User: What surface of LCL3, from Enterospora canceri, does this nanobody cover?

Target: MFMSSIGLVTKVIDGDTIRVKFYKDQTNLKGLTDEIKIRFAGMDTPELNETNGKEPERWAYDAKNFVEKIIGNTNVKVEFLGIDRFNRDIGIIHLINGTDLNQLLIEGGYAKIYKGNNQQYGRKLAEYQEAENRARMKRLRLWQ

Starting nanobody: EVQLVESGGGLVQAGGSLRLSCVASGISIRNSFLAWYRQPPGNERDWVATIYGDTIFYADSVKGRFTVSRDNAKNTLYLQMNSLEPEDTATYYCWDIDNQIWGQGTLVTVSS

Predicted starting complex, target first:
Amino acid sequence: MFMSSIGLVTKVIDGDTIRVKFYKDQTNLKGLTDEIKIRFAGMDTPELNETNGKEPERWAYDAKNFVEKIIGNTNVKVEFLGIDRFNRDIGIIHLINGTDLNQLLIEGGYAKIYKGNNQQYGRKLAEYQEAENRARMKRLRLWQ
Amino acid sequence: EVQLVESGGGLVQAGGSLRLSCVASGISIRNSFLAWYRQPPGNERDWVATIYGDTIFYADSVKGRFTVSRDNAKNTLYLQMNSLEPEDTATYYCWDIDNQIWGQGTLVTVSS
Repeated sequence: MFMSSIGLVTKVIDGDTIRVKFYKDQTNLKGLTDEIKIRFAGMDTPELNETNGKEPERWAYDAKNFVEKIIGNTNVKVEFLGIDRFNRDIGIIHLINGTDLNQLLIEGGYAKIYKGNNQQYGRKLAEYQEAENRARMKRLRLWQ
Repeated sequence: EVQLVESGGGLVQAGGSLRLSCVASGISIRNSFLAWYRQPPGNERDWVATIYGDTIFYADSVKGRFTVSRDNAKNTLYLQMNSLEPEDTATYYCWDIDNQIWGQGTLVTVSS
């Protein structure tokens, strides 16, 4: 069983990482926690390279902008899947309307499935694999 | 200019079926991030379904009864509604998420 909580997205860092303040009162959506950094489960987006002097990877800003447009400064439901060895919270980002943002990023070719820890997919591995296959066959973005 | 025009609403008996259409102009349905919403009388707008590429999500209340599809040649998004219930009575809207454009809506009334 995976825990889920509704929170307010306060910053989109890049295509697979956001900062969220969660509501202490989940019923009335009141009271915000400190910011928590959430890494998107099961996928990788291109690197922005902001701190190493290199140019952004192709599609890096496109992925960030896609996420910003959809969830920037909005409420989301985070399905927590665990913490990685760098103490980052890993989650699936659900829009309040029920749409799985992680799956959209894969479908659009903004992200590739991460091949590391199977628990990072929750119950979504088959759906993510199908979305990735479609993006690859259509030669979208990362698959050109 | 992006425009969305819904049609296909009407009066239907419970258990019946309807297919709604959303004809788009100014965008290509194939590449669009689109949704169906509905607004029951006197209530707020509820999400029904989202489509992006070939990925589709449905609200729990309509899963197994409603199907989204599209016809790229006609630039049209469809909502096939089966096993209709009185609770499905609403004005149905299509929504272009990228451009934040709503259609004008089409009324569906399901009688018991």

Reply: It covers a helical face bearing the target's Phe66, Ile70, Gln103, Leu104 and Glu107, flanked by the Asn97 to Asp100 loop and by Arg134 and Lys138. Numbering is sequential along each chain, with no antibody scheme. All structures and binding outcomes here are computed predictions, not measurements.

User: What does D54F do in the nanobody's CDR2?

Reply: It is predicted to impair binding severely. Asp54 forms a salt bridge with the target's Lys138, rests against Arg134 and hydrogen bonds through its backbone to Glu107. With Phe, the model finds no reliable placement, perhaps because a bulky, uncharged ring suits this charged patch poorly.

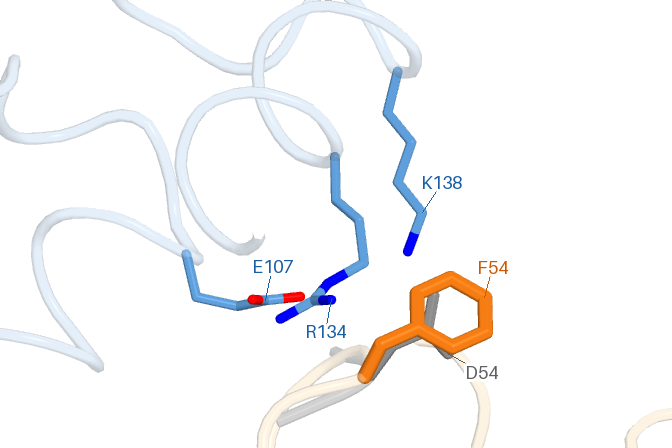
D54F near the target's Glu107, Arg134 and Lys138, with the old side chain gray, the new one orange and target residues blue. Here and below, any dashes link polar atoms that lie close in one sampled model; the text counts only contacts that most of the models share.

User: And F57Y, also in CDR2?

Reply: This mutant is far less likely to bind, by the model. Phe57 lies against the target's Thr99, Asp100 and Gln103, while Tyr gives no dependable complex. There may be no room for the added hydroxyl. The starting design stays.

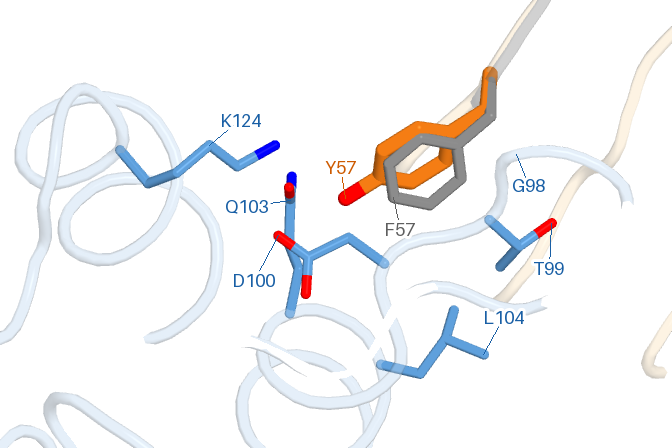
F57Y, laid onto the earlier design's pose, beside the target's Thr99, Asp100 and Gln103.

User: What about F33L, in CDR1?

Reply: The model predicts a large improvement in binding. Leu touches the target's Ile70 and Leu104, just as Phe does. Elsewhere, the binder's Thr50 now nestles against Thr99, and its Thr55 gains a hydrogen bond to Gln103. The smaller side chain may let CDR2 settle better. This becomes the best design so far.

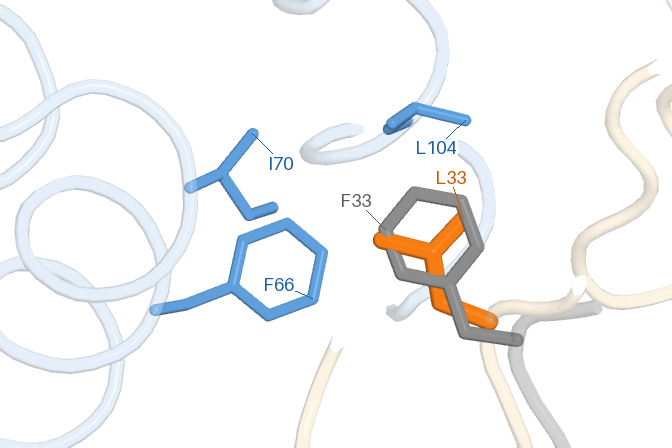
F33L beside the target's Phe66, Ile70 and Leu104.

User: What happens when G53L is added in CDR2?

Reply: It is predicted to improve binding. Gly53 only grazes the target's Glu107 and Lys138, whereas Leu sits against Glu107. The binder's Arg70 also no longer lies near the like-charged Lys138. Added packing and reduced repulsion could each contribute. The best design so far now carries F33L/G53L.

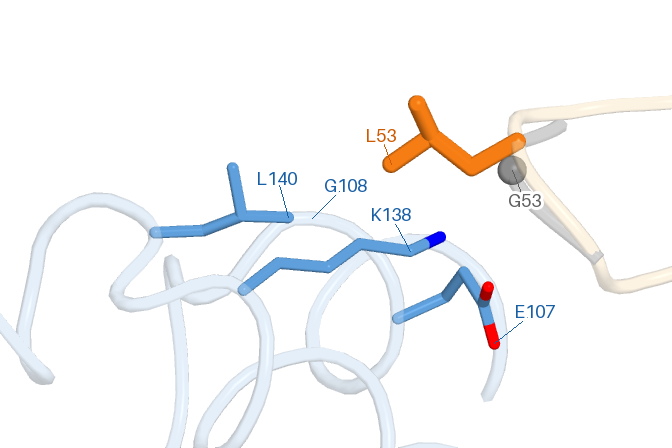
G53L near the target's Glu107, Lys138 and Leu140.

User: How does T55S, in the same loop, compare?

Reply: Predicted binding is essentially unchanged. Like Thr, Ser hydrogen bonds to the target's Gln103 and touches Glu107. It adds a hydrogen bond to Glu107, and the binder's Phe57 reaches Leu104, without net benefit. The methyl group seems dispensable, but Thr55 is retained.

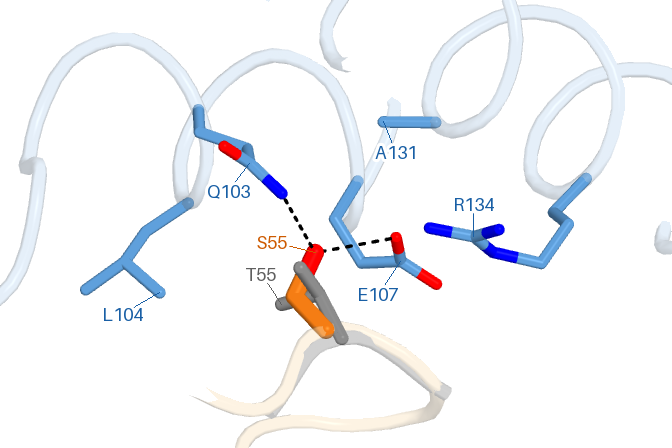
T55S beside the target's Gln103, Glu107 and Arg134.

User: What if position 53 changes through L53R?

Reply: The mutant is less likely to bind, by the model. Arg keeps Leu's contact with the target's Glu107 and reaches Leu140, but forms no salt bridge. Contacts alone don't explain the decline, though a positive charge near the target's Lys138 may be unwelcome. Leu53 stays.

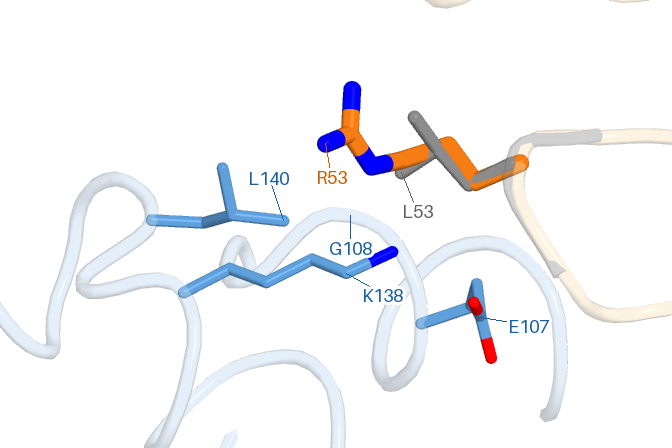
L53R near the target's Glu107, Lys138 and Leu140.

User: And L33I?

Reply: By the model, it is about as likely to bind as the best design so far. Ile keeps the target's Ile70 and trades Leu104 for Phe66. Either aliphatic shape appears to suit this hydrophobic patch, and Leu33 is kept.

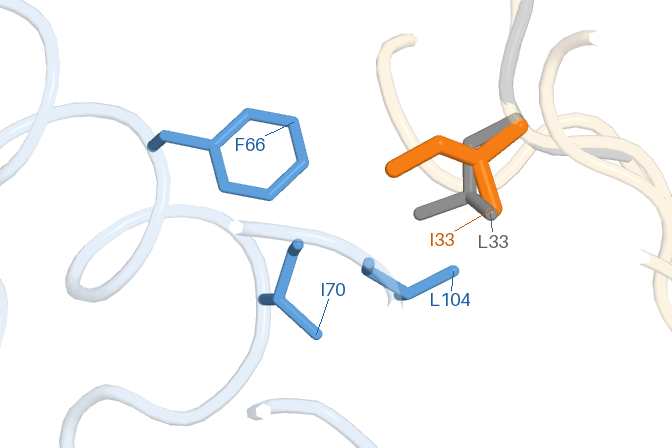
L33I beside the target's Phe66, Ile70 and Leu104.

User: What about L33E?

Reply: A large loss of binding is predicted. Leu's contacts with the target's Ile70 and Leu104 give way to a complex the model cannot place with confidence. Burying a carboxylate against those nonpolar side chains would probably be costly.

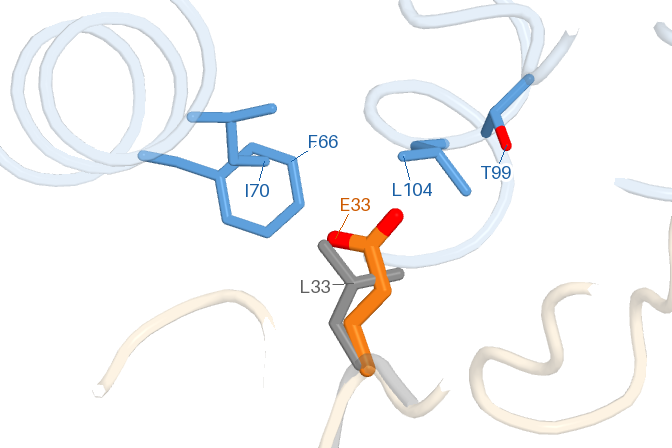
L33E, laid onto the earlier design's pose, near the target's Phe66, Ile70 and Leu104.

User: How does F57L fare?

Reply: It is much less likely to bind, by the model. Leu still touches the target's Thr99 and Asp100 but loses Gln103, and added packing between the binder's Tyr37 and Asn97 does not compensate. Taken with F57Y, this suggests a site closely fitted to a plain aromatic ring.

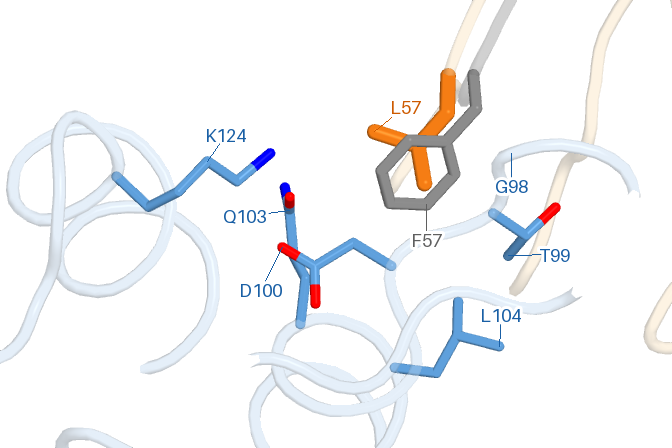
F57L beside the target's Thr99, Asp100 and Gln103.

User: What does L33W do?

Reply: It is predicted to impair binding greatly. Trp still meets the target's Ile70 and Leu104, while the binder's Phe57 gains Leu104 and its Asp98, in CDR3, forms a salt bridge with Lys69. However, the binder's Tyr37 loses its hydrogen bond to Asn97, and its Thr50 loses packing against Thr99. As with Phe, a large ring here may hold the nanobody off that target loop.

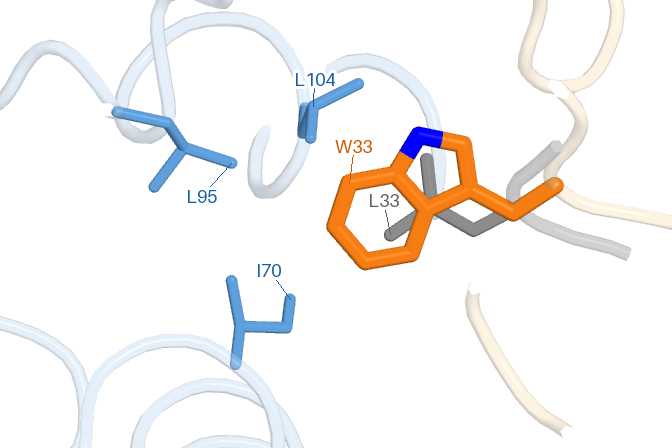
L33W near the target's Ile70, Leu95 and Leu104.

User: Turning to CDR2, what about Y52S?

Reply: The model makes this mutant far less likely to bind. Tyr52 spans the target's Phe66, Leu104, Glu107 and Gly108, whereas Ser offers only a hydrogen bond to Glu107. The binder's Thr50 and Thr55 also lose packing, and relief of the repulsion between its Asp54 and Glu107 is not enough. The ring probably anchors the loop.

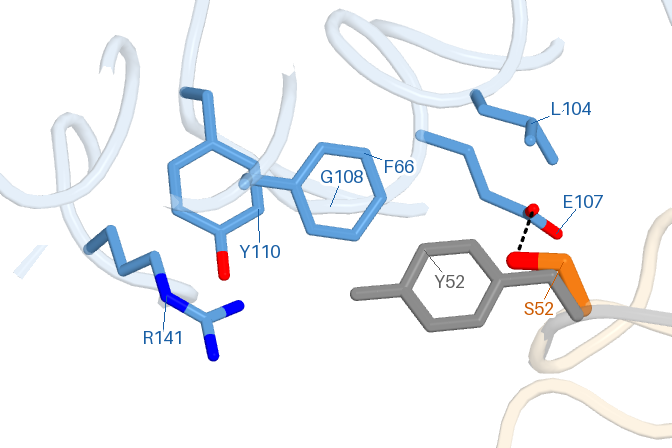
Y52S beside the target's Phe66, Leu104, Glu107 and Gly108.

User: And T55V?

Reply: This mutation is predicted to impair binding. Val resembles Thr in shape and touches the target's Gln103 and Glu107, but cannot make the hydrogen bond to Gln103. Since Ser is tolerated, the hydroxyl is likely what matters.

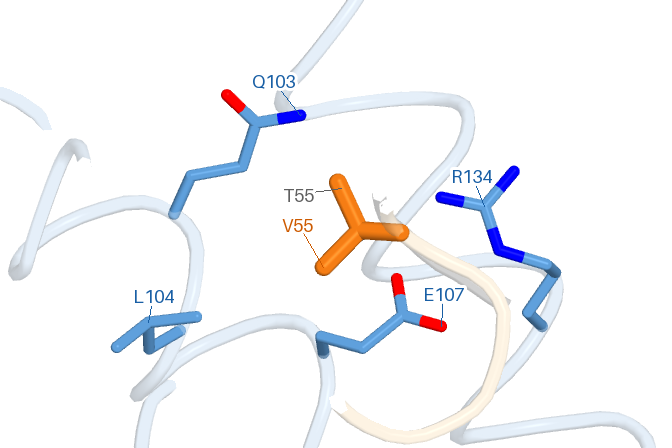
T55V beside the target's Gln103, Glu107 and Arg134.

User: What happens with T50D, at the start of CDR2?

Reply: Predicted binding is sharply impaired. Thr50 both hydrogen bonds to and lies against the target's Thr99. Asp bonds to Thr99 and Asn97 but gives up the packing. In the binder's framework, Tyr37 loses its bond to Asn97 and Trp47 its contact with Gly98. The carboxylate may disturb how the target loop is seated.

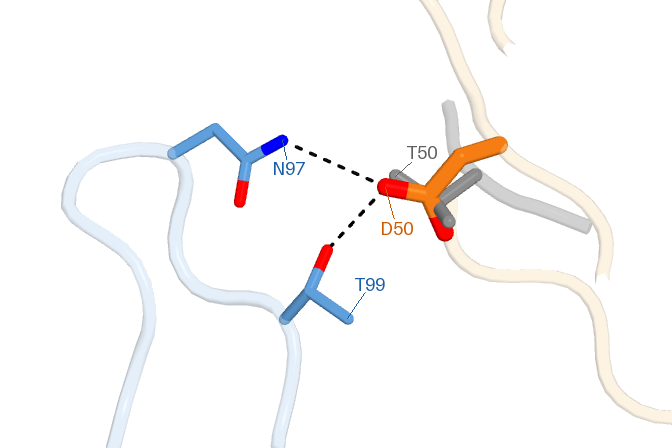
T50D beside the target's Asn97 and Thr99.

User: And T50P?

Reply: That mutant is far less likely to bind, by the model, and yields no trustworthy complex. Pro lacks the hydroxyl that Thr can offer the target's Thr99, and its ring may also distort the binder's backbone.

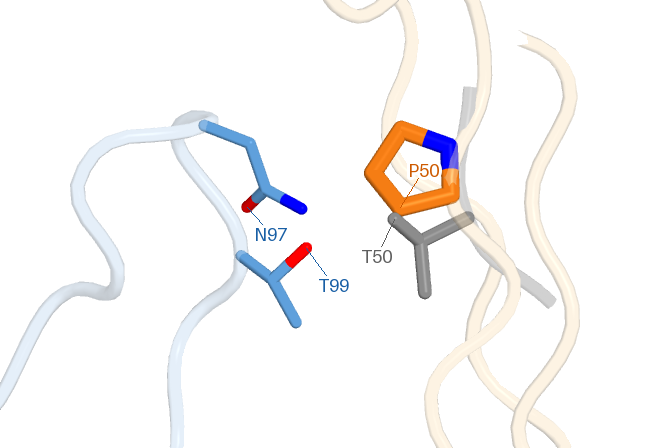
T50P, laid onto the earlier design's pose, beside the target's Asn97 and Thr99.

User: What about D54T?

Reply: It is predicted to impair binding. Thr keeps the backbone bond to the target's Glu107 and the contact with Arg134, but the salt bridge to Lys138 becomes an ordinary hydrogen bond. Asp's attraction to Lys138 apparently outweighs its repulsion from Glu107.

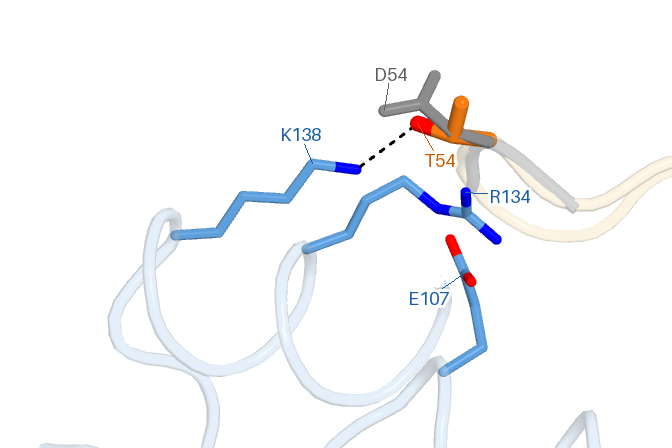
D54T near the target's Glu107, Arg134 and Lys138.

User: How does Y52I fare?

Reply: By the model, it is much less likely to bind. No convincing arrangement replaces Tyr's fit over the target's Phe66, Leu104, Glu107 and Gly108. Hydrophobicity alone seems insufficient, as a short, branched side chain probably cannot cover the same surface.

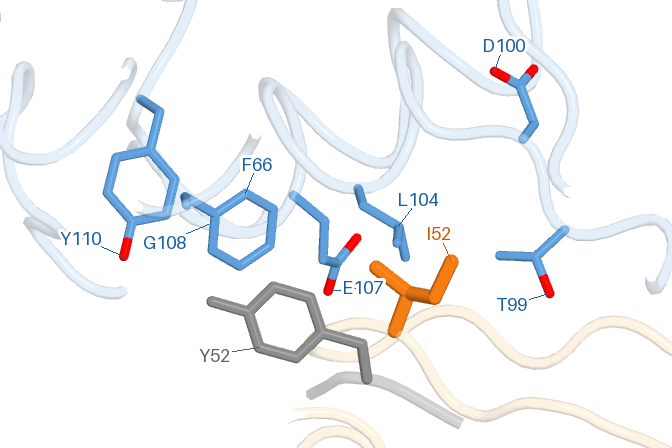
Y52I, laid onto the earlier design's pose, near the target's Phe66, Leu104, Glu107 and Gly108.

User: And D54L?

Reply: The model predicts impaired binding. Leu preserves the backbone bond to the target's Glu107 and the contact with Arg134, but loses Lys138. Phe, Thr and Leu all lack the negative charge and all fall short, which points to the salt bridge. Asp54 stays.

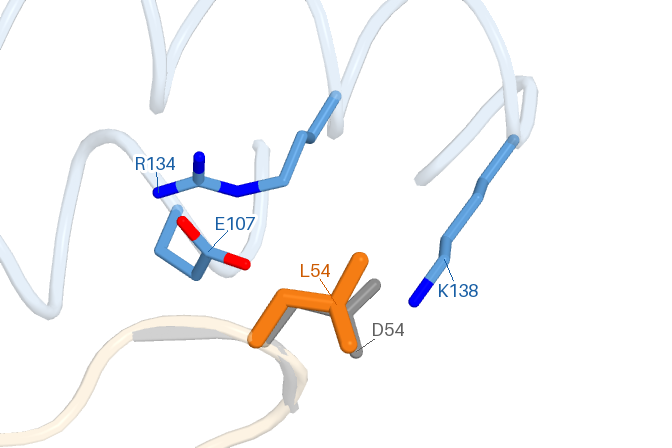
D54L near the target's Glu107, Arg134 and Lys138.

User: Which design is best overall, and what does this target want from a binder?

Reply: The best carries F33L/G53L. By the model, it is far more likely to bind than the starting nanobody, and its interface is predicted with confidence.

Final nanobody: EVQLVESGGGLVQAGGSLRLSCVASGISIRNSLLAWYRQPPGNERDWVATIYLDTIFYADSVKGRFTVSRDNAKNTLYLQMNSLEPEDTATYYCWDIDNQIWGQGTLVTVSS

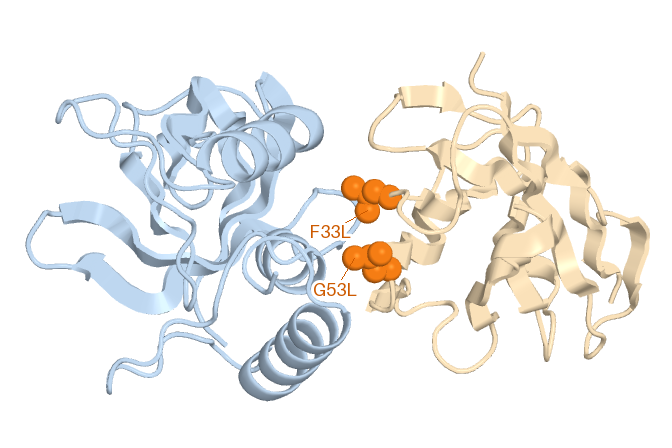
The whole final complex, with the target pale blue, the binder pale orange and the side chains that differ from the start as orange spheres.

The predictions favor an interface carried mainly by CDR2. They prefer Tyr52 across the target's Phe66 and Leu104, Phe57 against Thr99, Asp100 and Gln103, and Thr50 at Thr99. They also favor Asp54 paired with the target's Lys138, a small hydroxyl side chain at binder position 55 for Gln103, and Leu53 against Glu107. In CDR1, position 33 does best with Leu or Ile on the hydrophobic patch around the target's Ile70. The binder's Tyr37, Trp47 and Asp98 also touch the target, but their importance is untested.

On the binder, the predictions argue against aromatic rings or a negative charge at 33, Arg at 53, Asp or Pro at 50, and Ser or Ile at 52. They also disfavor Tyr or Leu at 57, and losing either the charge at 54 or the hydroxyl at 55.